Interviewer: An arginine stands out on a loop of our target, Acinetobacter D-alanyl-D-alanine dipeptidase, where the nanobody binder meets it through packing, a salt bridge and a hydrogen bond. The sequences are numbered sequentially, without an antibody scheme.

Target: MYYKNIPMQKHINWDDMFKTRICASNEELINTEILKAHHIWTYPAYFYENIQGALSTCYVRLALIEKLVLVSQALPKGICLMILDGWRPVEVQKHLRENFYSEIQKKYNDLSAMEQHEMLDQFVALPSIDPLRPSPHLTGGSVDVTLCDEHGNILDMGTGFDEIHPLSFTNALEDRKDYNVACKNRRILYWAILSAGFSNLPSEWWHFDYGNQLWAYMTQQDSACYGVVSLDN

Starting nanobody: QVQLVESGGGLVQPGGRLRLSCAASGFNFFSALMQWYRQSPGTERELVAAILFGPGLTDYGDSVKGRFTISRDNAKTTVYLEMNSLKPEDTATYYCSAQSDEGNYWGRGTQVTVSS

Here is the predicted structure of the unmutated complex.
């Protein structure tokens, strides 16, 4: 199998992205543990990090279940998809943001308060239940993923999940000879997921969308299917 | 109207130093991955250095590590490349690049020539 380079990705105007119309779907959130039968791991990273309110499993909209099966079928023998996060409760988004901001203040205290908040906004969106501008993970259309072997050992991706680093941009390894293994693994993940109809957030190699506003914008759809959703609805 | 304008290139003797600047406008500069690439005739473009947000979030190509330093001034939306201990093999056109969720942009380049 020849693994193509990850290309320069489509331009995003974030204000225009949030103008994408949402044709609200009633699709249910489905526990991704059902995907274990298809050699897909669920490892709810924030639960194991003890983030307050974090779910002990992951949920995605029903259509994403079918697409993730297609992703698994597209992966090379011996390589499995691992789901790290899906639908994210608003309170978890809030706690992630609070915890991350505290770390930014400590580690990057030479940045101004405005710069620290902008850094925070890049990686941890404001918790938003605005029906017109929902946080992407609140829609059930976002999934954070990595690759692992058949025993659940995570493959080298060059940087870790949620790592703020120049190398965390999805195509950052394409010009790096010293990251040959990680670059190949990113190509495997990227092309397998895109072949199932997802889109990628260019600054985060692990983040993919389907059916929400970000996906609709990236794939030039007239509207998004997924808005705000709750497990208790 | 994205613009990336490189300056500071020139002719320098081996062992010398230069400072390149890249003035940026038209996009969210702070959240962009700012990069320097270089290319010599007959070769592929190679990464020289990258910086995200500020100090401590940098990356360098193996051939320049320890000799080159990337930095940024967020208030002036400008990226710098301090090049020390220059060698003839550093001769190339140096390009400023910005990568973000908003797009991927390239400057027109500035020539650096290291020759006695």
């Amino acid at each position: 199998m020849y693994y193509k380079n990850i290309p320069m990705q489509k331009h995003i105007n974030w204000d225009d992205m949030f103008k994408t119309r949402i044709c609200a779907s009633n699709e249910e959130l489905i526990n991704t543990e059902i995907l274990k039968a298809h050699h897909i791991w669920t490892y709810p990273a924030y639960f194991y990090e003890n983030i307050q309110g974090a779910l002990s499993t992951c949920y995605v909209r029903l259509a994403l279940i079918e697409k993730l099966v297609l992703v698994s079928q597209a992966l090379p023998k011996g390589i499995c998809l691992m789901i790290l996060d899906g639908w994210r409760p608003v309170e978890v988004q809030k706690h992630l943001r609070e915890n991350f901001y505290s770390e930014i203040q400590k580690k990057y205290n030479d940045l101004s308060a405005m710069e620290q908040h902008e850094m925070l906004d890049q990686f941890v969106a404001l918790p938003s239940i605005d029906p017109l501008r929902p946080s992407p993970h609140l829609t059930g259309g976002s999934v954070d993923v990595t690759l692992c072997d058949e025993h659940g050992n995570i493959l080298d991706m060059g940087t870790g999940f949620d790592e703020i680093h120049p190398l965390s941009f999805t195509n950052a390894l394409e010009d790096r000879k010293d990251y040959n293994v990680a670059c190949k693994n990113r190509r495997i993940l990227y092309w397998a997921i895109l072949s199932a109809g997802f889109s990628n957030l260019p600054s985060e190699w692990w983040h993919f969308d389907y059916g929400n506003q970000l996906w609709a914008y990236m794939t030039q759809q007239d509207s998004a299917c997924y808005g705000v959703v709750s497990l208790d609805n | 109207q994205v613009q990336l304008v490189e300056s500071g290139g020139g002719l320098v003797q081996p062992g010398g130093r230069l400072r390149l600047s890249c003035a940026a406008s038209g996009f969210n500069f702070f959240s962009a991955l700012m990069q320097w690439y270089r290319q010599s005739p007959g070769t592929e473009r190679e990464l020289v250095a990258a910086i995200l947000f500020g100090p401590g979030l940098t990356d360098y190509g193996d051939s320049v590590k320890g000799r080159f330093t990337i930095s940024r001034d967020n208030a002036k939306t400008t990226v710098y490349l301090e090049m020390n201990s220059l060698k003839p093999e550093d001769t190339a056109t140096y390009y400023c690049s910005a990568q973000s969720d908003e797009g991927n942009y390239w400057g027109r380049g500035t020539q650096v020539t290291v020759s006695s």

What else makes up the site?

Designer: Besides that residue, Arg176, the target offers helices and loops that mix acidic side chains with nonpolar ones such as Met119, Phe123 and Phe169. Every structure and binding outcome here is computed, not measured.

Interviewer: The first trial changes the binder's Ser31 to Asn in CDR1. Serine only grazes the target's Glu118 and Gln122. What happens?

Designer: Predicted affinity holds steady, so the starting design remains the baseline. Asn31 makes a backbone hydrogen bond to the target's His11, while the binder's Asn28 loses its bond to Glu118. The two may cancel.

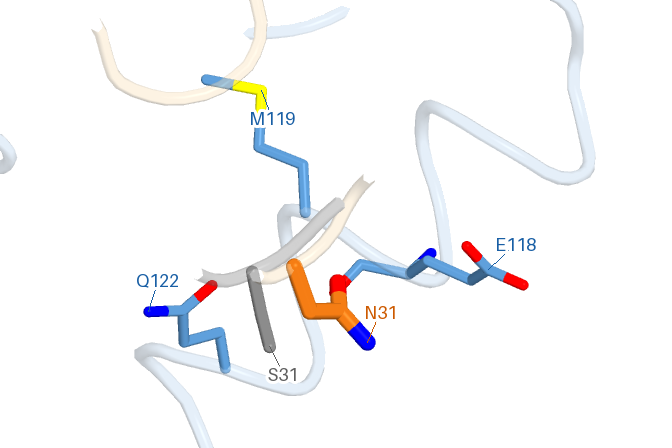
Ser31 to Asn near Glu118, Met119 and Gln122, with the old side chain gray, the new one orange and target residues blue. Dashes in these pictures mark polar contacts in a single prediction; some don't hold up in repeat predictions, and the text doesn't count them.

Interviewer: In CDR2, Pro55 brushes the target's Tyr108. How does Pro55 to Tyr fare?

Designer: It is a predicted loss, and proline stays. The model cannot place this variant reliably; perhaps the large ring crowds the loop.

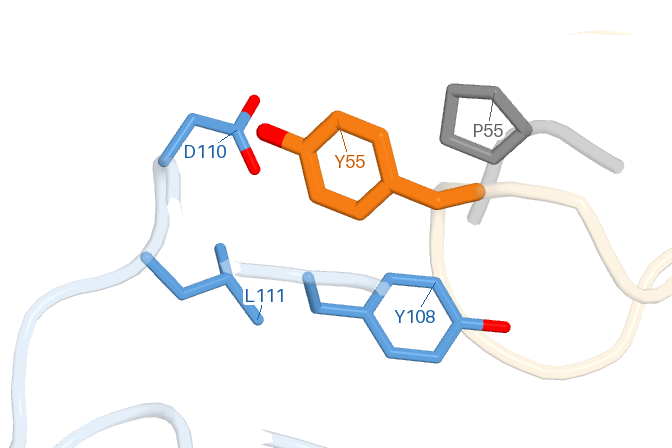
Pro55 to Tyr near the target's Tyr108, Asp110 and Leu111.

Interviewer: What about Glu102 to Tyr, at a CDR3 position with no lasting target contact?

Designer: The prediction hardly moves, and the baseline stands. Tyrosine just reaches the target's Asn13, apparently burying too little surface to matter.

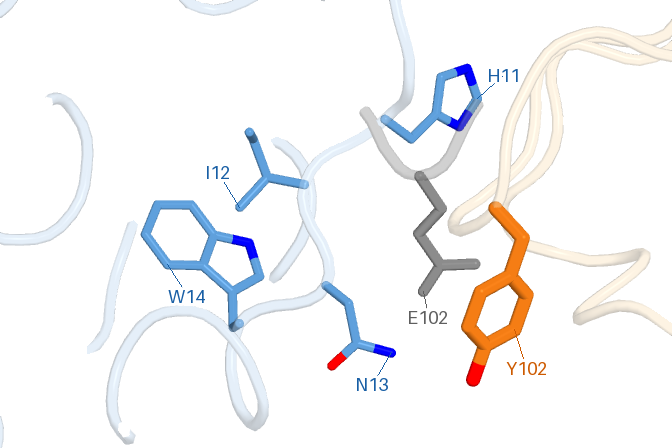
Glu102 to Tyr near the target's His11, Ile12, Asn13 and Trp14.

Interviewer: Phe53 in CDR2 rests against the target's Met119, Gln122 and Phe123. And Phe53 to Leu?

Designer: Predicted affinity falls, so phenylalanine is retained. No dependable pose emerges. Leucine is nonpolar too, but probably cannot replace a broad, flat ring against methionine and another aromatic.

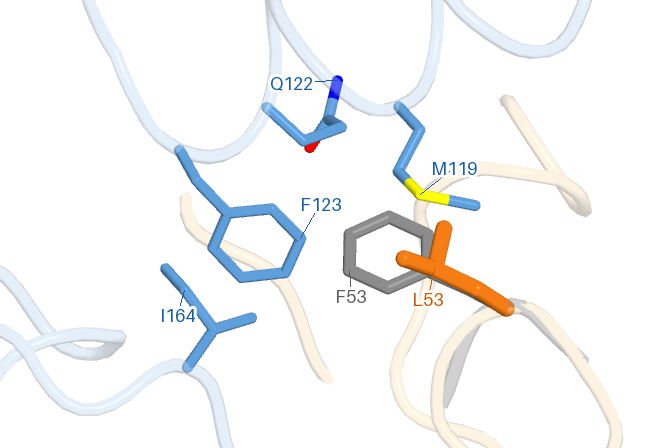
Phe53 to Leu near the target's Met119, Gln122 and Phe123.

Interviewer: Back to the serine beside the target's Glu118 and Gln122: Ser31 to Glu?

Designer: That variant is less likely to bind, by the model, and is dropped. Its placement is uncertain. Since neutral asparagine is tolerated, repulsion from Glu118 is a plausible cause.

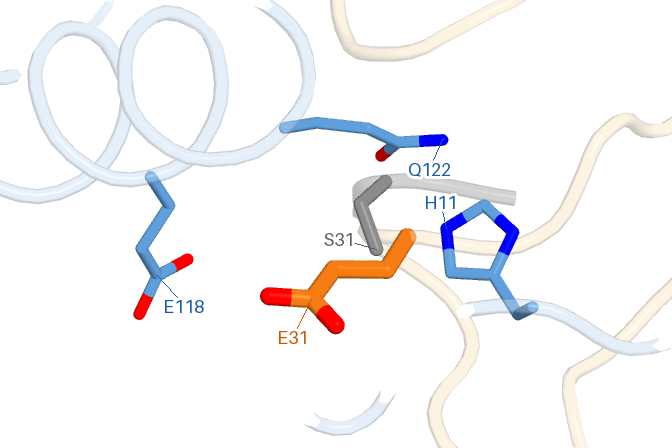
Ser31 to Glu near the target's His11, Glu118 and Gln122.

Interviewer: Asn104 in CDR3 lies against the target's Met8. What does Asn104 to Asp do?

Designer: It brings a predicted loss and is set aside. There is no trustworthy pose, but the shape is nearly unchanged, which suggests that a negative charge is costly beside methionine.

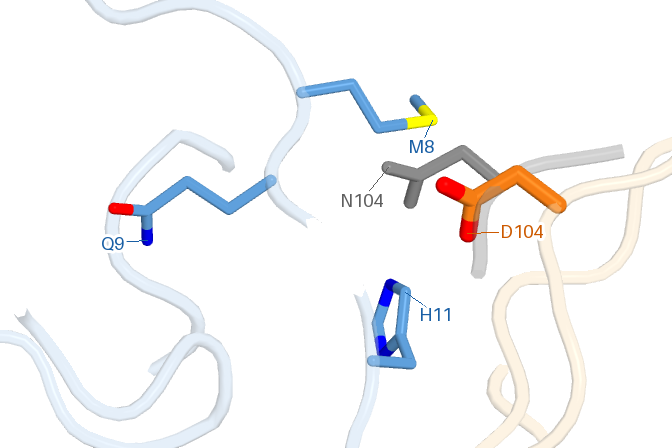
Asn104 to Asp near the target's Met8, Gln9 and His11.

Interviewer: Also in CDR3, Asp101 skims the target's Lys10, His11 and Ile12. How about Asp101 to Ser?

Designer: Predicted binding is about level, so aspartate remains. Serine settles against the target's His11 and Asn13. The charge here seems dispensable.

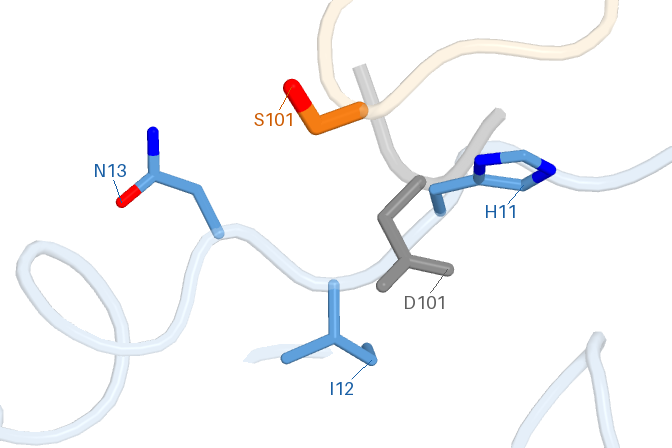
Asp101 to Ser near the target's His11, Ile12 and Asn13, with the old binder laid onto the new pose.

Interviewer: Then comes Leu52 to Tyr in CDR2, where leucine contacts the target's Phe169.

Designer: Predicted affinity drops, and we keep leucine. The model finds no convincing arrangement. A longer, rigid side chain with a polar tip may not fit this nonpolar spot.

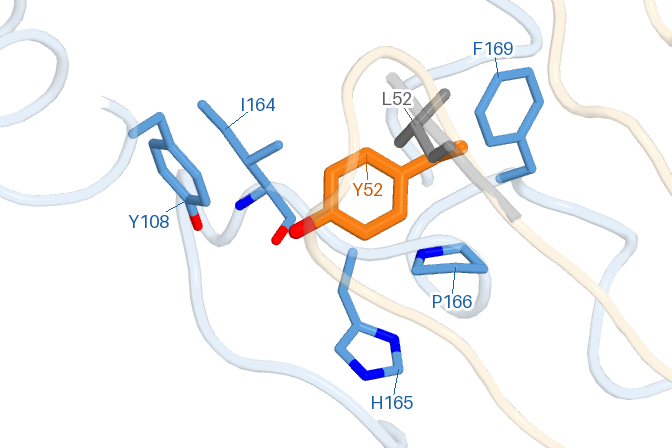
Leu52 to Tyr near the target's Ile164, Pro166 and Phe169, overlaid on the baseline pose.

Interviewer: Leu57, in the same loop, sits against the target's Tyr108 and Ile164. What of Leu57 to Phe?

Designer: The result is a predicted loss, with no reliable pose, and the baseline is unchanged. Both residues are hydrophobic, so leucine's size and branched shape probably matter.

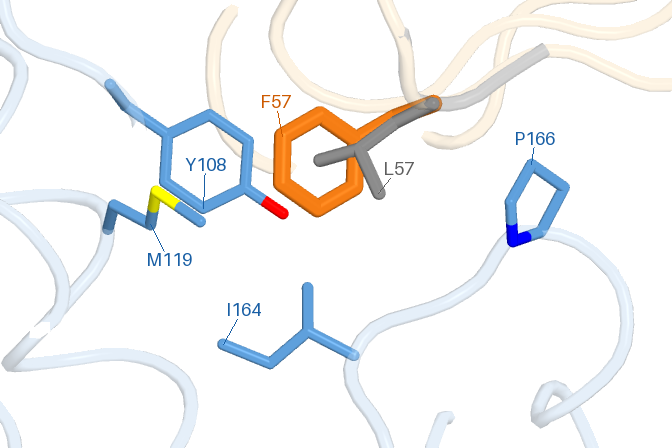
Leu57 to Phe near the target's Tyr108, Ile164 and Pro166, overlaid on the baseline pose.

Interviewer: Returning to the proline at the edge of the target's Tyr108, what does Pro55 to Asn give?

Designer: A predicted gain, and this becomes the baseline. Asn55 only grazes the target's Asp110, but the binder's Leu57 now reaches Pro166 and its Gln99 reaches Gln9. With tyrosine faring poorly here, I infer that a compact replacement for rigid proline lets the loop settle.

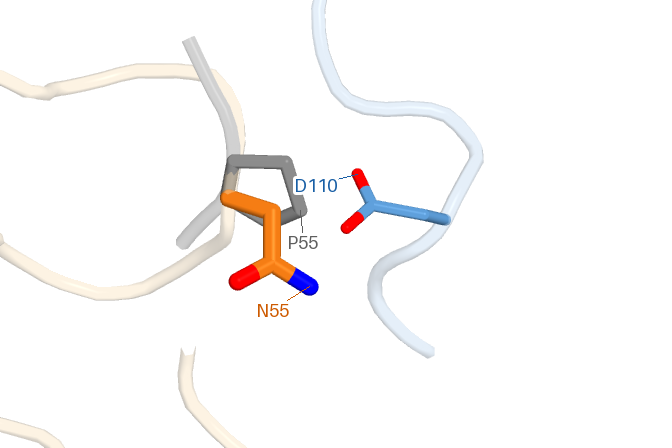
Pro55 to Asn near the target's Asp110.

Interviewer: On this baseline, Glu102 lightly touches the target's Lys10. What follows from Glu102 to Gly?

Designer: No real predicted difference, so glutamate stays. Glycine has no steady contact. The binder's Leu52 trades Phe123 for Pro166, and its Ser31 loses a backbone hydrogen bond to His11. With tyrosine also neutral, position 102 looks peripheral.

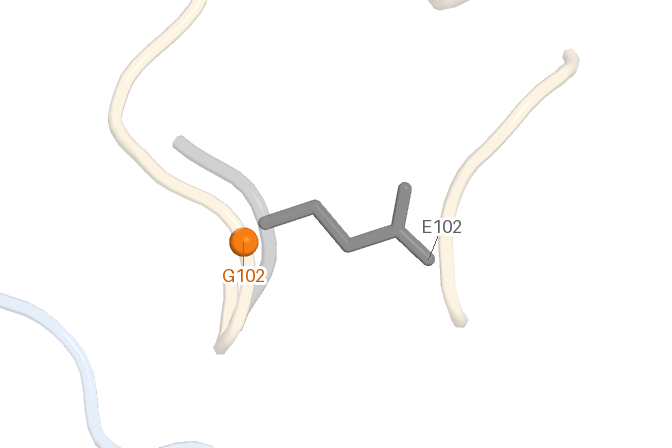
Glu102 to Gly, with no target residue close enough to be drawn.

Interviewer: Gln99 in CDR3 contacts the target's Met8, Gln9 and Phe169, and hydrogen-bonds to the Gln9 backbone. And Gln99 to Arg?

Designer: By the model it is about as likely to bind, and it is not adopted. Arginine keeps Phe169 and hydrogen-bonds to the target's Asn171, but leaves Met8 and Gln9. Other contacts come and go, so this looks like an even exchange.

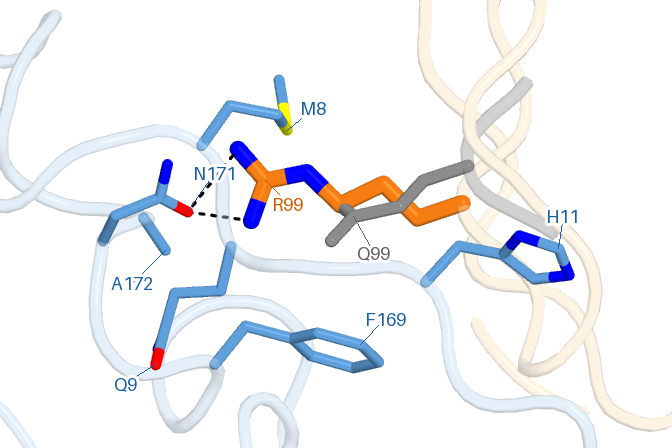
Gln99 to Arg near the target's Met8, Gln9, Phe169 and Asn171.

Interviewer: Leu57 now lies against the target's Tyr108, Ile164 and Pro166. What happens with Leu57 to Arg?

Designer: Predicted affinity falls sharply, and leucine stays. The pose is unresolved, but arginine would presumably push a long, charged group into a nonpolar patch. Together with phenylalanine, it suggests that both shape and hydrophobicity count.

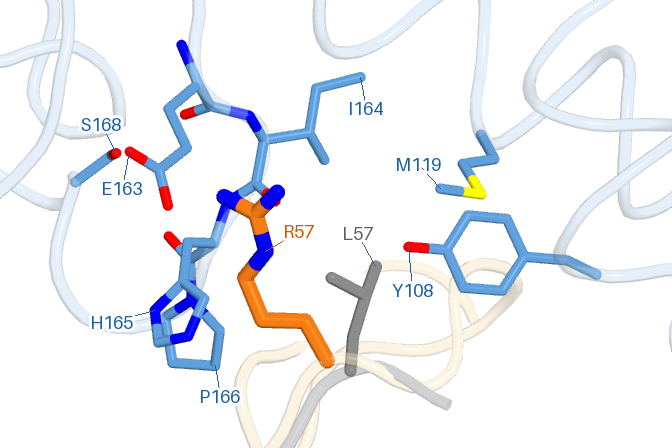
Leu57 to Arg near the target's Tyr108, Ile164 and Pro166, overlaid on the baseline pose.

Interviewer: Its neighbor Gly56 has only glancing contact with the target's Tyr108. What about Gly56 to Leu?

Designer: Predicted affinity rises, and the change joins Asn55 in the baseline. Leucine packs against the target's Tyr108 and Asp110, covering surface that glycine cannot reach. That apparently outweighs the contacts lost between the binder's Leu52, Leu57 and Gln99 and the target's Phe123, Pro166 and Gln9, respectively.

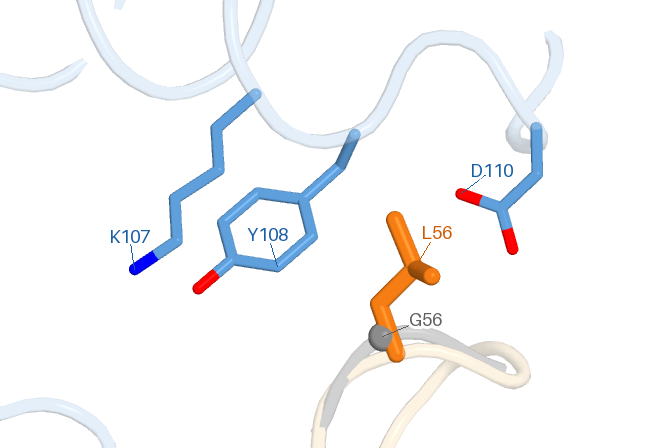
Gly56 to Leu near the target's Lys107, Tyr108 and Asp110.

Interviewer: Asn104 now both rests on the target's Met8 and hydrogen-bonds to its backbone. How does Asn104 to Ile do?

Designer: It is more likely to bind, by the model, and is carried forward. Isoleucine gives up the hydrogen bond and packs against Met8 and Gln9. Given the aspartate result, this spot seems to prefer nonpolar contact.

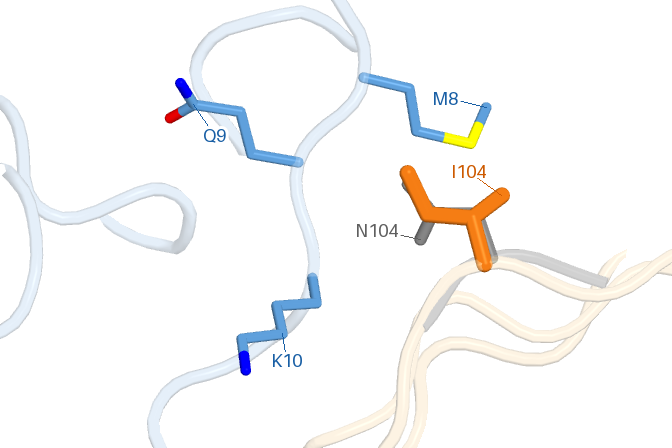
Asn104 to Ile near the target's Met8, Gln9 and Lys10.

Interviewer: Phe30 in CDR1 nestles among the target's Leu111, Glu115, Glu118 and Met119. What does Phe30 to Tyr do?

Designer: It causes a large predicted loss, so phenylalanine remains. No credible pose is found. Only a hydroxyl is added, which suggests a snug site with no room or suitable partner for it.

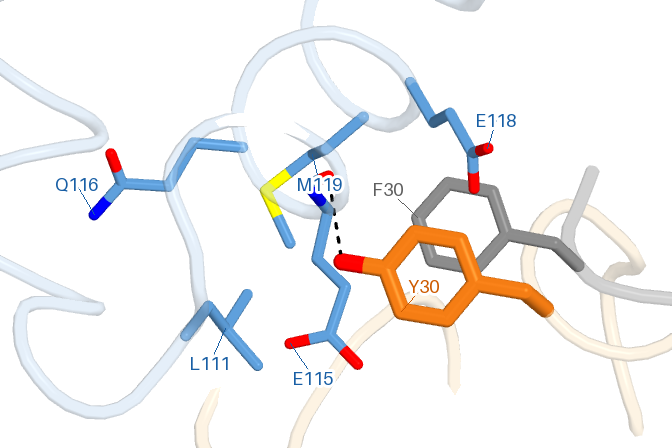
Phe30 to Tyr near the target's Leu111, Glu115, Glu118 and Met119.

Interviewer: Which design comes out best overall?

Designer: The one combining Pro55 to Asn, Gly56 to Leu and Asn104 to Ile. It shows a large predicted gain over the start, with a confidently modelled interface.

Final nanobody: QVQLVESGGGLVQPGGRLRLSCAASGFNFFSALMQWYRQSPGTERELVAAILFGNLLTDYGDSVKGRFTISRDNAKTTVYLEMNSLKPEDTATYYCSAQSDEGIYWGRGTQVTVSS

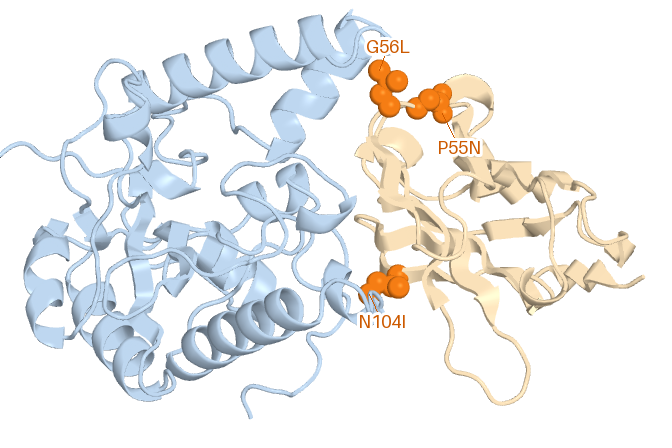
The whole final complex, with the target pale blue, the binder pale orange and side chains that differ from the start as orange spheres.

Interviewer: So what does this target want from a binder?

Designer: The predictions favor a closely fitted nonpolar core: binder Phe30 and Phe53 against the target's Met119 and its neighbors, Leu52 on Phe169, and Leu57 on Tyr108 and Ile164. Around it, they favor compact Asn55, whose backbone hydrogen-bonds to the target's Asp110 in the final model, with hydrophobic Leu56 on Tyr108 and Ile104 on Met8.

The binder's Asp59 and Tyr60 hold the target's Arg176, and its Tyr37 bonds to Asp175, though no trial tests these. Binder positions 99, 101 and 102 tolerate the changes tried. The predictions argue against acids at 31 and 104, larger rings at 52, 55 and 57, leucine at 53, and above all arginine at 57 or an added hydroxyl at 30.